# Mutating a nanobody against a DUF6875 protein

The target is a bacterial protein containing a DUF6875 domain. Its binding site spans helices and loops, with a proline-rich nonpolar patch and several charged and polar side chains. Every structure and binding outcome here comes from computation rather than experiment.

Target sequence: MRVHPDDPSCWLFDLSDLSGDADAPPGADLHVARQAVHWARSYLSAPHPELGRPGLVCPFVPRSLDLSLFFPTVRRGMEFTPGDIEAAVLRYRDWFLQLEPREGRDAQYKSILLLFPDLRPEDYARLIDGPQERLKPAFVAEGLMVGQFHGAPPANPGLWNPDFRPLKSPMPMLVIRHMVPSDLPFLTGARPLVESYVARFNGRLSAKQQELIARLHPGIPTSRQR

Starting nanobody: EVQLVESGGRLVRTGGSLRLSCAASGFTSSILAMGWFRQAPGKEREVVAAIYNRLGKTWHADSVKGRFTISRDNAKNTVYLQMNSLKPEDTAVYYCAANRDYDVEEDYFDYWGQGTQVTVSS

Structure prediction before any mutation:
Amino acid sequence: MRVHPDDPSCWLFDLSDLSGDADAPPGADLHVARQAVHWARSYLSAPHPELGRPGLVCPFVPRSLDLSLFFPTVRRGMEFTPGDIEAAVLRYRDWFLQLEPREGRDAQYKSILLLFPDLRPEDYARLIDGPQERLKPAFVAEGLMVGQFHGAPPANPGLWNPDFRPLKSPMPMLVIRHMVPSDLPFLTGARPLVESYVARFNGRLSAKQQELIARLHPGIPTSRQR
Amino acid sequence: EVQLVESGGRLVRTGGSLRLSCAASGFTSSILAMGWFRQAPGKEREVVAAIYNRLGKTWHADSVKGRFTISRDNAKNTVYLQMNSLKPEDTAVYYCAANRDYDVEEDYFDYWGQGTQVTVSS
């Protein structure tokens, strides 16, 4: 378990904290974090028949787990405002940028998961989807991504299969990580997000990604991947 | 440098079976995913199956699910494609590919074999 050196309200589990040590009963937060890791290993790290593209639901997660760069934290309570959640995500973003590794190939696999196990489904749109939507432009502008997961994620017509809901999870959460090439379907709704994506991944875009960008946002220049 | 060598492509009858092999050599420890692609005349190349090193997981395209099975022999650094119940529409050049990441979209594969022809006759 890590505690932020300058803000004791910010803490993270390491994956080693989640091992099955039987010295004492696990606390409620440890149990919640273990559920999130189990979901990531079983759902995110597997193919899905309705995904609409080849590969895993989330291709970066297996490496994140292998390198122990997968950091859950638990936020208890139901009394959050949207501003409380946005402020918490921004504090954890600042810490995310300081966590080692800060650079190199492995840095792309860092993730912080803010888990909100006590929220009720009727609050997910206001407290999870709302903050995610408002924070995403600033994150994407810095080459980062904020993702959301919960039991009833919104439709995304830009997905490989528009009928699939890949962001389903056993508990509501917001996730901080680096943007990856497979994020494009989550960005197509706004031209500035796609422009930031292209600026980050130009020269690494697939033919399918270039075709999608050309179809939905004509005039954004892309280079052919070789 | 990684080199991939496919083998096993040939002419077979509809309903027949065939096993393709892909032997990997060189700096193979960096490979996290391997796959089989195919390209029929006049069509775009498509991923047929993928296998993820160390995850024990595989993926198959809907067009071949239940008929084709990707597998790996870790000791030989060899990936196989067992192809059963073959149909004329399976006629294509089959390519082995490898990636240093878990993404299996076509343009992200770092290494490619030269291909092996499979022809399925009526």
């Amino acid at each position: 378990m890590r505690v932020h050196p300058d803000d004791p309200s910010c803490w993270l589990f390491d994956l080693s904290d989640l091992s099955g040590d039987a010295d004492a009963p696990p606390g409620a937060d440890l149990h919640v974090a273990r559920q999130a890791v189990h979901w990531a290993r079983s759902y995110l790290s597997a193919p899905h028949p309705e995904l609409g593209r080849p590969g895993l639901v989330c291709p970066f997660v297996p490496r994140s787990l292998d390198l122990s760069l997968f950091f859950p934290t638990v936020r208890r309570g139901m009394e959050f405002t949207p501003g409380d959640i946005e402020a918490a995500v921004l504090r954890y973003r600042d810490w995310f940028l300081q966590l080692e590794p800060r650079e190199g190939r492995d840095a792309q696999y860092k993730s912080i998961l803010l888990l909100f196990p006590d929220l009720r489904p009727e609050d997910y749109a206001r407290l999870i989807d709302g903050p995610q939507e408002r924070l995403k432009p600033a994150f994407v502008a810095e080459g980062l991504m904020v993702g959301q997961f919960h039991g009833a994620p919104p439709a995304n017509p830009g997905l490989w299969n528009p009928d699939f809901r890949p962001l389903k999870s056993p508990m509501p959460m917001l996730v901080i990580r680096h943007m990856v090439p497979s994020d494009l379907p989550f960005l197509t709704g706004a031209r500035p997000l796609v422009e930031s994506y292209v600026a980050r991944f130009n020269g690494r875009l697939s033919a399918k990604q270039q075709e999608l960008i050309a179809r939905l946002h004509p005039g954004i220049p892309t280079s052919r991947q070789r | 440098e990684v080199q991939l060598v496919e083998s096993g492509g040939r002419l077979v009858r509809t309903g027949g079976s065939l096993r393709l092999s892909c032997a990997a050599s060189g700096f193979t420890s960096s490979i996290l995913a391997m796959g089989w692609f195919r390209q029929a005349p006049g069509k775009e190349r498509e991923v047929v199956a993928a296998i993820y090193n160390r995850l024990g997981k595989t993926w198959h395209a809907d067009s071949v699910k239940g008929r084709f099975t990707i597998s790996r022999d870790n000791a030989k650094n060899t990936v196989y494609l067992q192809m059963n119940s073959l149909k004329p529409e399976d006629t294509a050049v089959y390519y082995c590919a490898a990636n240093r990441d878990y993404d299996v979209e076509e343009d992200y594969f770092d290494y490619w074999g030269q291909g092996t022809q499979v022809t399925v006759s009526s």

Numbering runs sequentially along each chain, not by an antibody scheme. Initially, the binder's CDR2 loop lies against target Ser45, Ala46, Pro47, Pro54, Leu56 and Pro62. CDR1 meets target Arg63, while CDR3 also reaches target Arg105, Tyr109, Ser206 and Gln209.

Each variant is made from and compared with the incumbent, the best design so far. All mutations are in the binder.

## Gly56Asp and Lys57Val

Does binding get better or worse with glycine 56 to aspartate and lysine 57 to valine? Better, the prediction says, and both mutations carry forward.

In CDR2, Lys57 rests on target Ser45 and Ala46, whereas Val57 meets target Pro47, whose ring plausibly suits a compact nonpolar neighbor. Binder Trp59 and Tyr102 gain contacts with target Gly55 and Pro59, respectively. Position 56 has no lasting contact either way, but may still contribute.

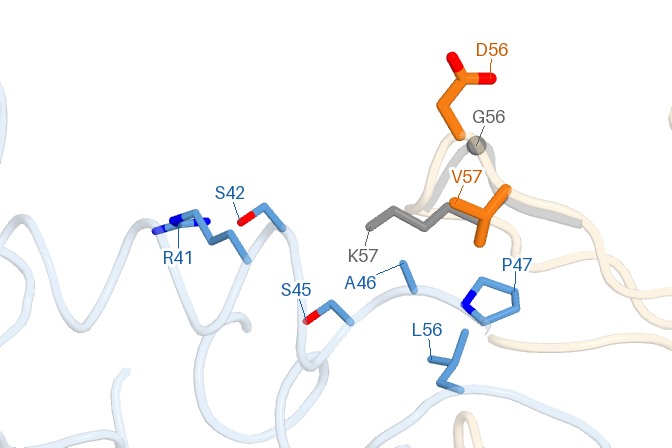
Lys57Val and Gly56Asp near target Ser45, Ala46 and Pro47, with old side chains gray, new ones orange and target residues blue. Only one of the repeated predictions is pictured each time, with dashes for its possible hydrogen bonds; the text goes by what most predictions agree on, which may be fewer bonds.

## Asp101Ile and Tyr102Ile

Do aspartate 101 to isoleucine and tyrosine 102 to isoleucine make a tighter or looser binder? Far looser, by prediction, with no reliable bound arrangement.

In the incumbent's CDR3, Asp101 hydrogen-bonds to target Tyr109. Binder Tyr102 covers target Pro59, Pro62 and Arg63 and hydrogen-bonds to Asp66. Isoleucine offers neither polar groups nor a broad ring, which may explain the loss.

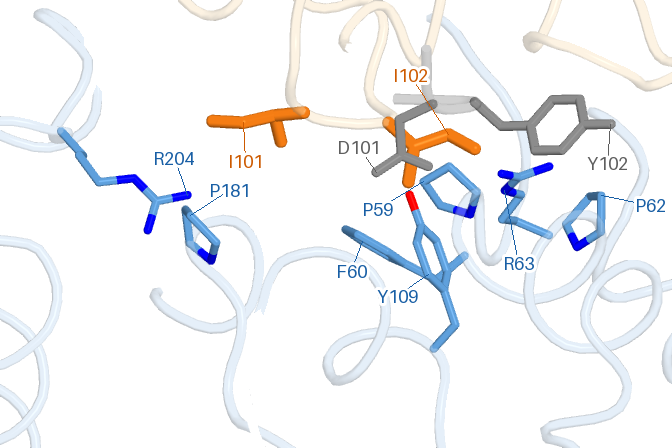
Tyr102Ile and Asp101Ile near target Pro59, Pro62, Arg63 and Tyr109.

## Val57Thr, Asp101Ser and Tyr108Glu

Would valine 57 to threonine, aspartate 101 to serine and tyrosine 108 to glutamate strengthen the grip? No, the modelled grip weakens greatly.

Binder Thr57 still meets target Pro47, but Ser101 only grazes target Arg105 and Tyr109. CDR3 position 108 trades a hydrogen bond to target Gln209 for a salt bridge with Arg224. Other contacts rearrange too, leaving the cause unclear.

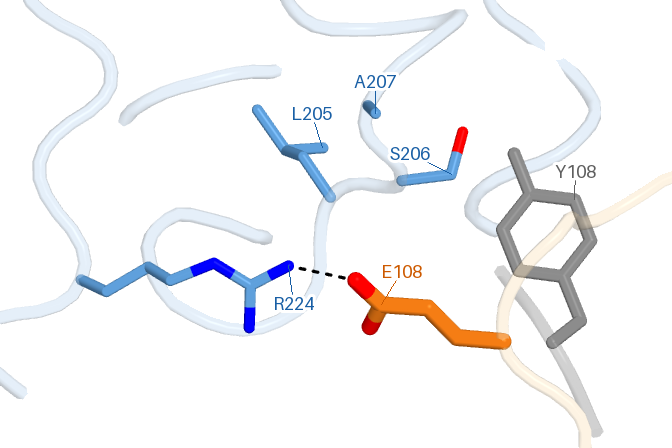
Tyr108Glu near target Ser206 and Arg224, with the old binder overlaid on the new pose.

## Leu32Ser and Val57Thr

Is binding better or worse with leucine 32 to serine and valine 57 to threonine? Much worse in the calculation, which finds no convincing complex.

Leu32 in CDR1 normally leans on target Arg63, and binder Val57 on target Pro47. Both replacements put hydroxyls where nonpolar packing may matter.

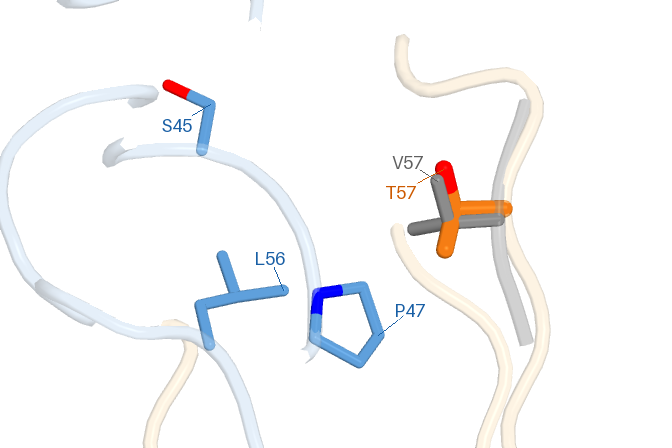
Val57Thr beside target Ser45, Pro47 and Leu56.

## Val57Ile and Asp103Glu

Is the variant with valine 57 to isoleucine and aspartate 103 to glutamate tighter or looser? Looser, as computed.

The pose shifts. Binder residue 57 moves from target Pro47 to Leu56 and Pro62, while CDR3 residue 103 leaves target Pro59 to hydrogen-bond with Ser182. Each side chain grows by one carbon, suggesting a fit sensitive to size.

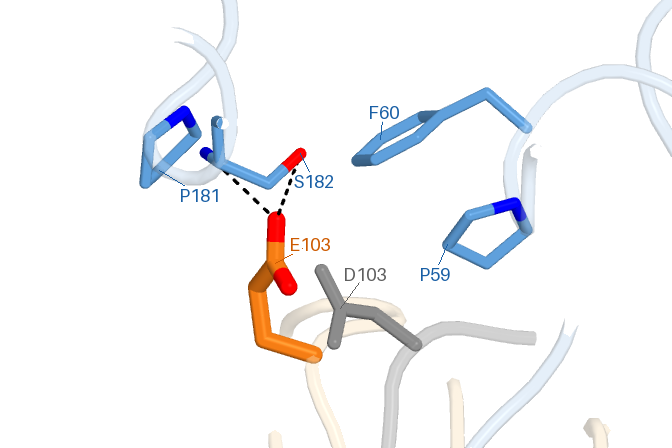
Asp103Glu near target Pro59 and Ser182.

## Tyr52Phe, Tyr102Arg and Tyr108Val

Would tyrosine 52 to phenylalanine, tyrosine 102 to arginine and tyrosine 108 to valine strengthen binding? No, predicted binding falls sharply, and placement becomes uncertain.

Phenylalanine keeps the CDR2 ring that meets target Leu56, but valine cannot reproduce the hydrogen bond to target Gln209. Binder Arg102 would replace a well-packed ring with positive charge beside target Arg63, a plausible penalty.

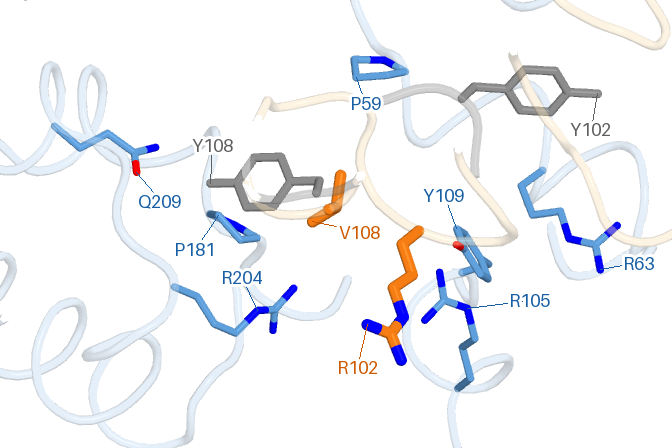
Tyr102Arg and Tyr108Val overlaid on the earlier pose, near target Pro59, Arg63 and Gln209.

## Arg100Leu and Tyr108Glu

Does binding improve or worsen with arginine 100 to leucine and tyrosine 108 to glutamate? It is expected to worsen greatly.

Leu100 in CDR3 removes a like charge near target Arg105 but finds no partner. Binder Glu108 loses the bond to target Gln209, and binder Trp59 leaves target Gly55. Any relief from repulsion appears outweighed.

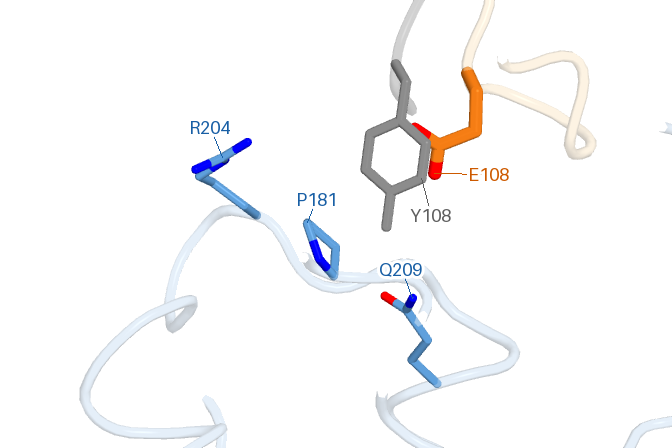
Tyr108Glu near target Pro181, Arg204 and Gln209.

## Tyr52Phe and Asp101Ser

Do tyrosine 52 to phenylalanine and aspartate 101 to serine give a tighter or looser binder? Tighter, by prediction, and both join the incumbent.

Binder Phe52 keeps target Leu56 and adds Gly55, while binder Tyr102 also reaches that leucine. Binder Ser101 merely brushes target Tyr109. Better nonpolar packing may outweigh the lost hydrogen bond, though neither mutation is tested alone.

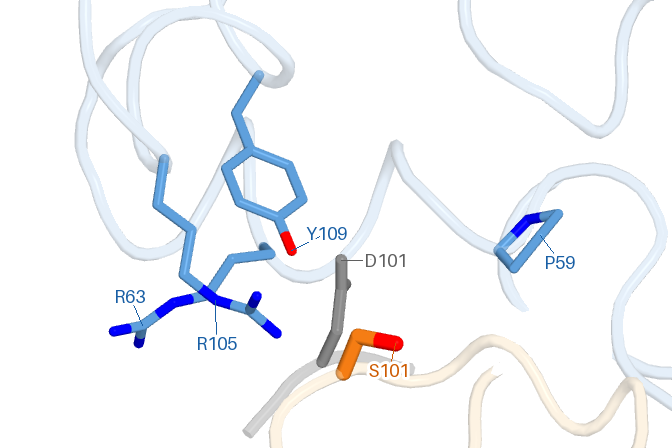
Asp101Ser near target Arg105 and Tyr109.

## Leu32Tyr and Asn99Ser

Would leucine 32 to tyrosine and asparagine 99 to serine strengthen the grip? No, the computed grip is far weaker.

Binder Tyr32 keeps the packing against target Arg63 and adds a hydrogen bond, but binder Tyr108 loses its bond to target Gln209. CDR3 position 99 has no stable contact before or after, so any effect there is presumably indirect.

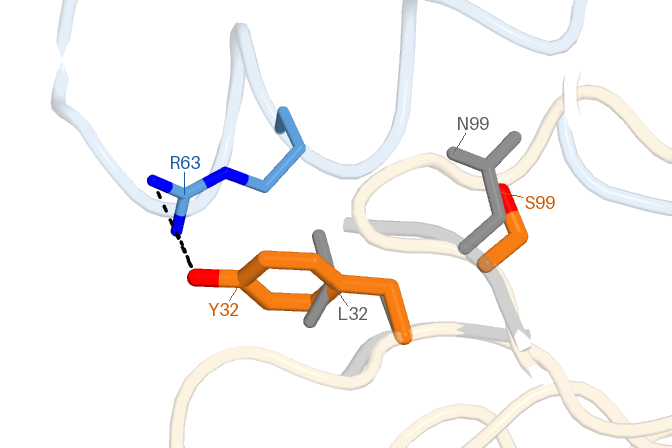
Leu32Tyr and Asn99Ser with target Arg63.

## Leu32Tyr and Glu106Asp

Is binding better or worse with leucine 32 to tyrosine and glutamate 106 to aspartate? Far worse, as modelled.

Binder Tyr32 again bonds to target Arg63, and CDR3 residue 106, previously unengaged, skims target Ser206 and Lys208. However, binder Trp59 loses target Pro47 and Gly55, and binder Asp107 loses target Ser206. That lost packing may explain the drop.

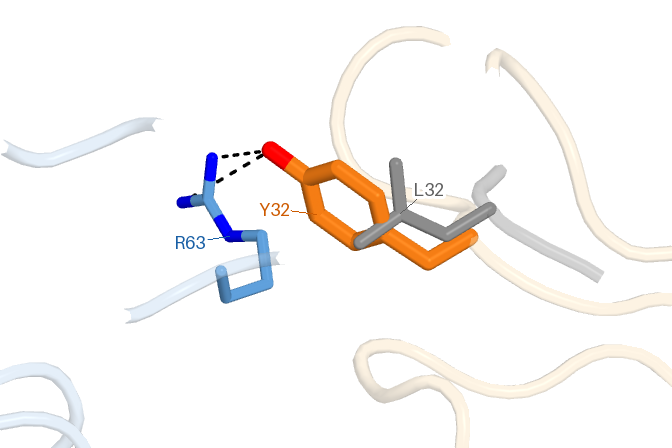
Leu32Tyr beside target Arg63.

## Leu32Tyr, Glu106Asp and Phe109Met

Do leucine 32 to tyrosine, glutamate 106 to aspartate and phenylalanine 109 to methionine tighten or loosen binding? Neither; predicted affinity roughly matches the incumbent, which stays.

Binder Tyr32 bonds to target Arg63, while binder Trp59 loses only target Gly55. Neither 106 nor 109 holds the target. Yet Met109, in CDR3, is the sole difference from the previous variant, so it accounts for the recovery, perhaps by altering how the loop sits.

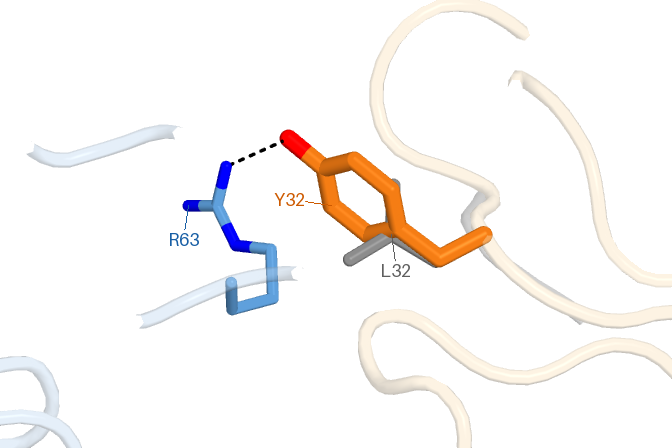
Leu32Tyr with target Arg63.

## Leu32Tyr, Arg54Gly and Phe109Met

Would leucine 32 to tyrosine, arginine 54 to glycine and phenylalanine 109 to methionine strengthen the grip? Yes, modelled binding strengthens, and all three carry forward.

Binder Tyr32 adds its bond to target Arg63, and binder Met109 remains unengaged. Gly54 in CDR2 gives up a salt bridge with target Asp66. Removing positive charge near target Arg63 may compensate, but that mutation's share is not isolated.

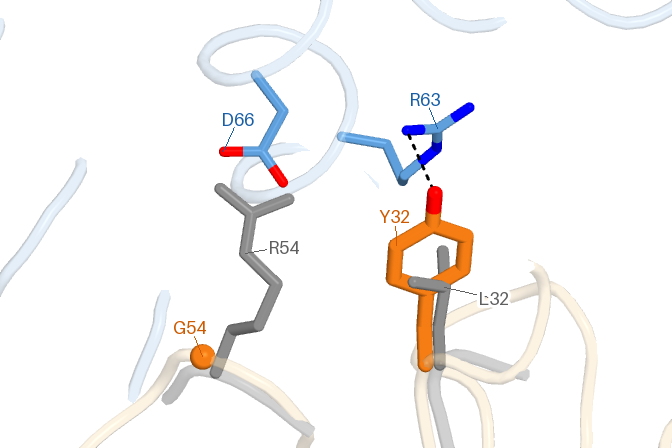
Leu32Tyr and Arg54Gly near target Arg63 and Asp66.

## Val57Met and Asp107Lys

Does binding get better or worse with valine 57 to methionine and aspartate 107 to lysine? Much worse, by prediction, with no dependable pose.

Methionine may be too long for valine's place against target Pro47. Lysine reverses the charge where CDR3 meets target Ser206. Either could be responsible.

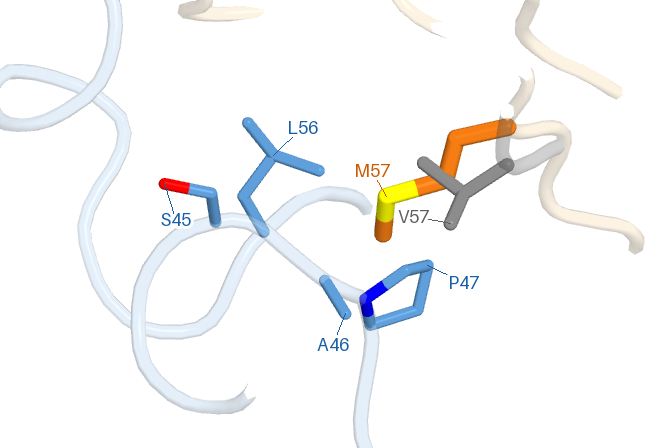
Val57Met overlaid on the earlier pose, near target Pro47 and Leu56.

## Tyr32Phe, Phe52Asn and Asp107Lys

Do tyrosine 32 to phenylalanine, phenylalanine 52 to asparagine and aspartate 107 to lysine make a tighter or looser binder? Far looser, as computed, and no trustworthy complex emerges.

Binder Phe32 lacks a hydroxyl for target Arg63, and binder Asn52 offers target Leu56 an amide instead of a ring. Binder Lys107 again replaces the partner of target Ser206, making it suspect without proving blame.

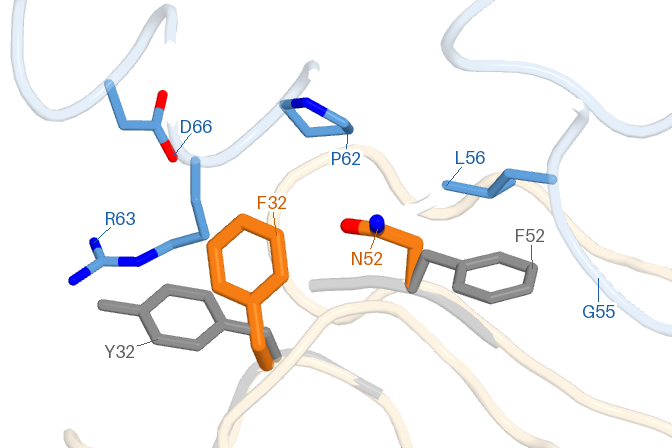
Tyr32Phe and Phe52Asn overlaid on the earlier pose, near target Leu56 and Arg63.

## Tyr32Leu and Ser101Glu

Would tyrosine 32 to leucine and serine 101 to glutamate strengthen the grip? No, expected binding stays roughly level, and the incumbent remains.

Binder Leu32 touches target Arg63 without the hydrogen bond. Where serine made only glancing contact, binder Glu101 forms a salt bridge with target Arg105 and hydrogen bonds to Gln108 and Tyr109. Gain and loss may cancel, or both may be small.

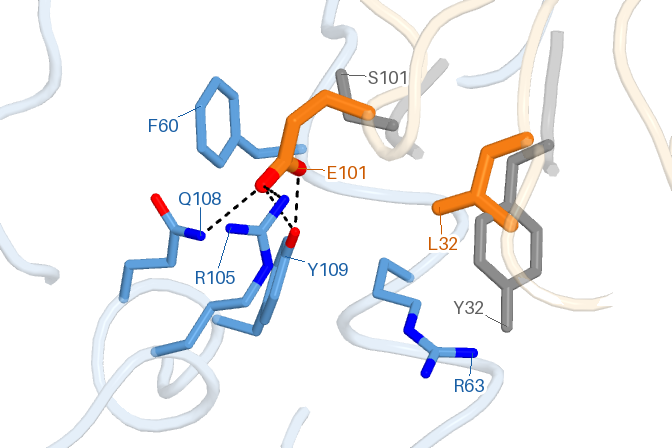
Ser101Glu and Tyr32Leu near target Arg63, Arg105, Gln108 and Tyr109.

## Leu55Gln and Arg100Ile

Is binding better or worse with leucine 55 to glutamine and arginine 100 to isoleucine? Far worse in the model, which cannot place the binder reliably.

Glutamine makes the CDR2 partner of target Pro62 polar. Binder Arg100, despite sitting near target Arg105, may help shape CDR3, though its contacts show no benefit.

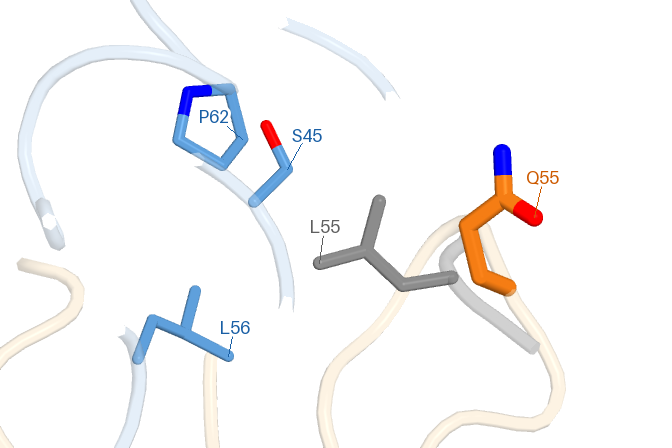
Leu55Gln overlaid on the earlier pose, near target Ser45, Leu56 and Pro62.

## Glu106Asp and Tyr108Glu

Do glutamate 106 to aspartate and tyrosine 108 to glutamate tighten or loosen binding? Neither; computed affinity is about the same, so the incumbent stays.

Binder position 106 remains unengaged, and Glu108 reduces the hydrogen bond with target Gln209 to a faint touch. Binder Glu105 gains contact with target Pro54. Tolerance of glutamate 108 here casts suspicion on its earlier companions, particularly Thr57 and Leu100, although the backgrounds differ.

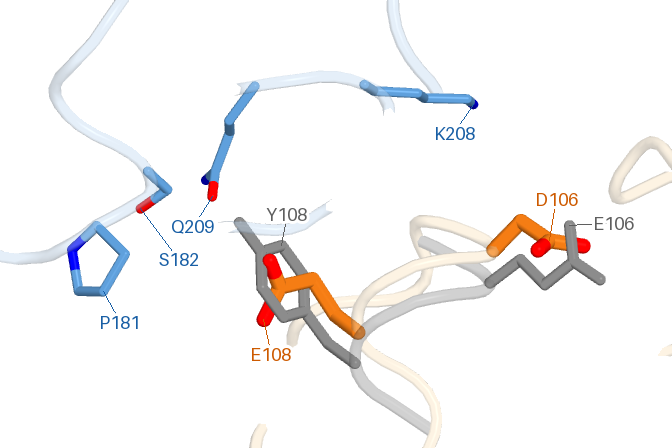
Tyr108Glu and Glu106Asp near target Pro181, Lys208 and Gln209.

## The resulting design

The best design overall comes from the Leu32Tyr, Arg54Gly and Phe109Met variant, which inherits Phe52, Asp56, Val57 and Ser101. It is predicted to bind far better than the starting nanobody, with a confidently modelled interface.

Final sequence: EVQLVESGGRLVRTGGSLRLSCAASGFTSSIYAMGWFRQAPGKEREVVAAIFNGLDVTWHADSVKGRFTISRDNAKNTVYLQMNSLKPEDTAVYYCAANRSYDVEEDYMDYWGQGTQVTVSS

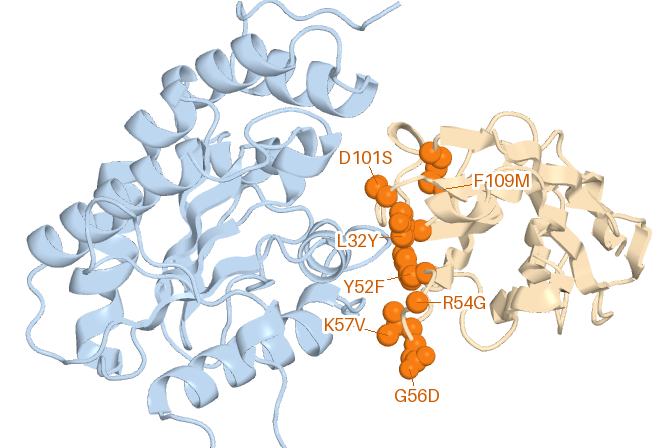
The final complex, with the target pale blue, the binder pale orange and mutated side chains as orange spheres.

## What this target wants

The predictions favor nonpolar cover for the proline-rich patch. Binder Phe52 meets target Leu56, Leu55 meets target Pro62, and compact Val57 meets target Pro47. Binder Val47 and Val104 rest on target Pro54, while the binder's aromatic Trp59 and Tyr102 spread across the patch.

Beside target Arg63, the favored combination is binder Tyr32 and Gly54, accompanied by Met109 away from the interface. Binder position 101 accepts polar serine or glutamate, and the bond from binder Tyr108 to target Gln209 appears dispensable in at least one setting.

The predictions disfavor binder variants with threonine or larger side chains at 57, serine at 32, amides at 52 or 55, lysine at 107, or replacements of Asn99, Arg100 or Tyr102. Each warning comes from combined mutations, so individual blame is uncertain. Overall, preserved packing seems a better guide to predicted binding than an extra hydrogen bond or salt bridge.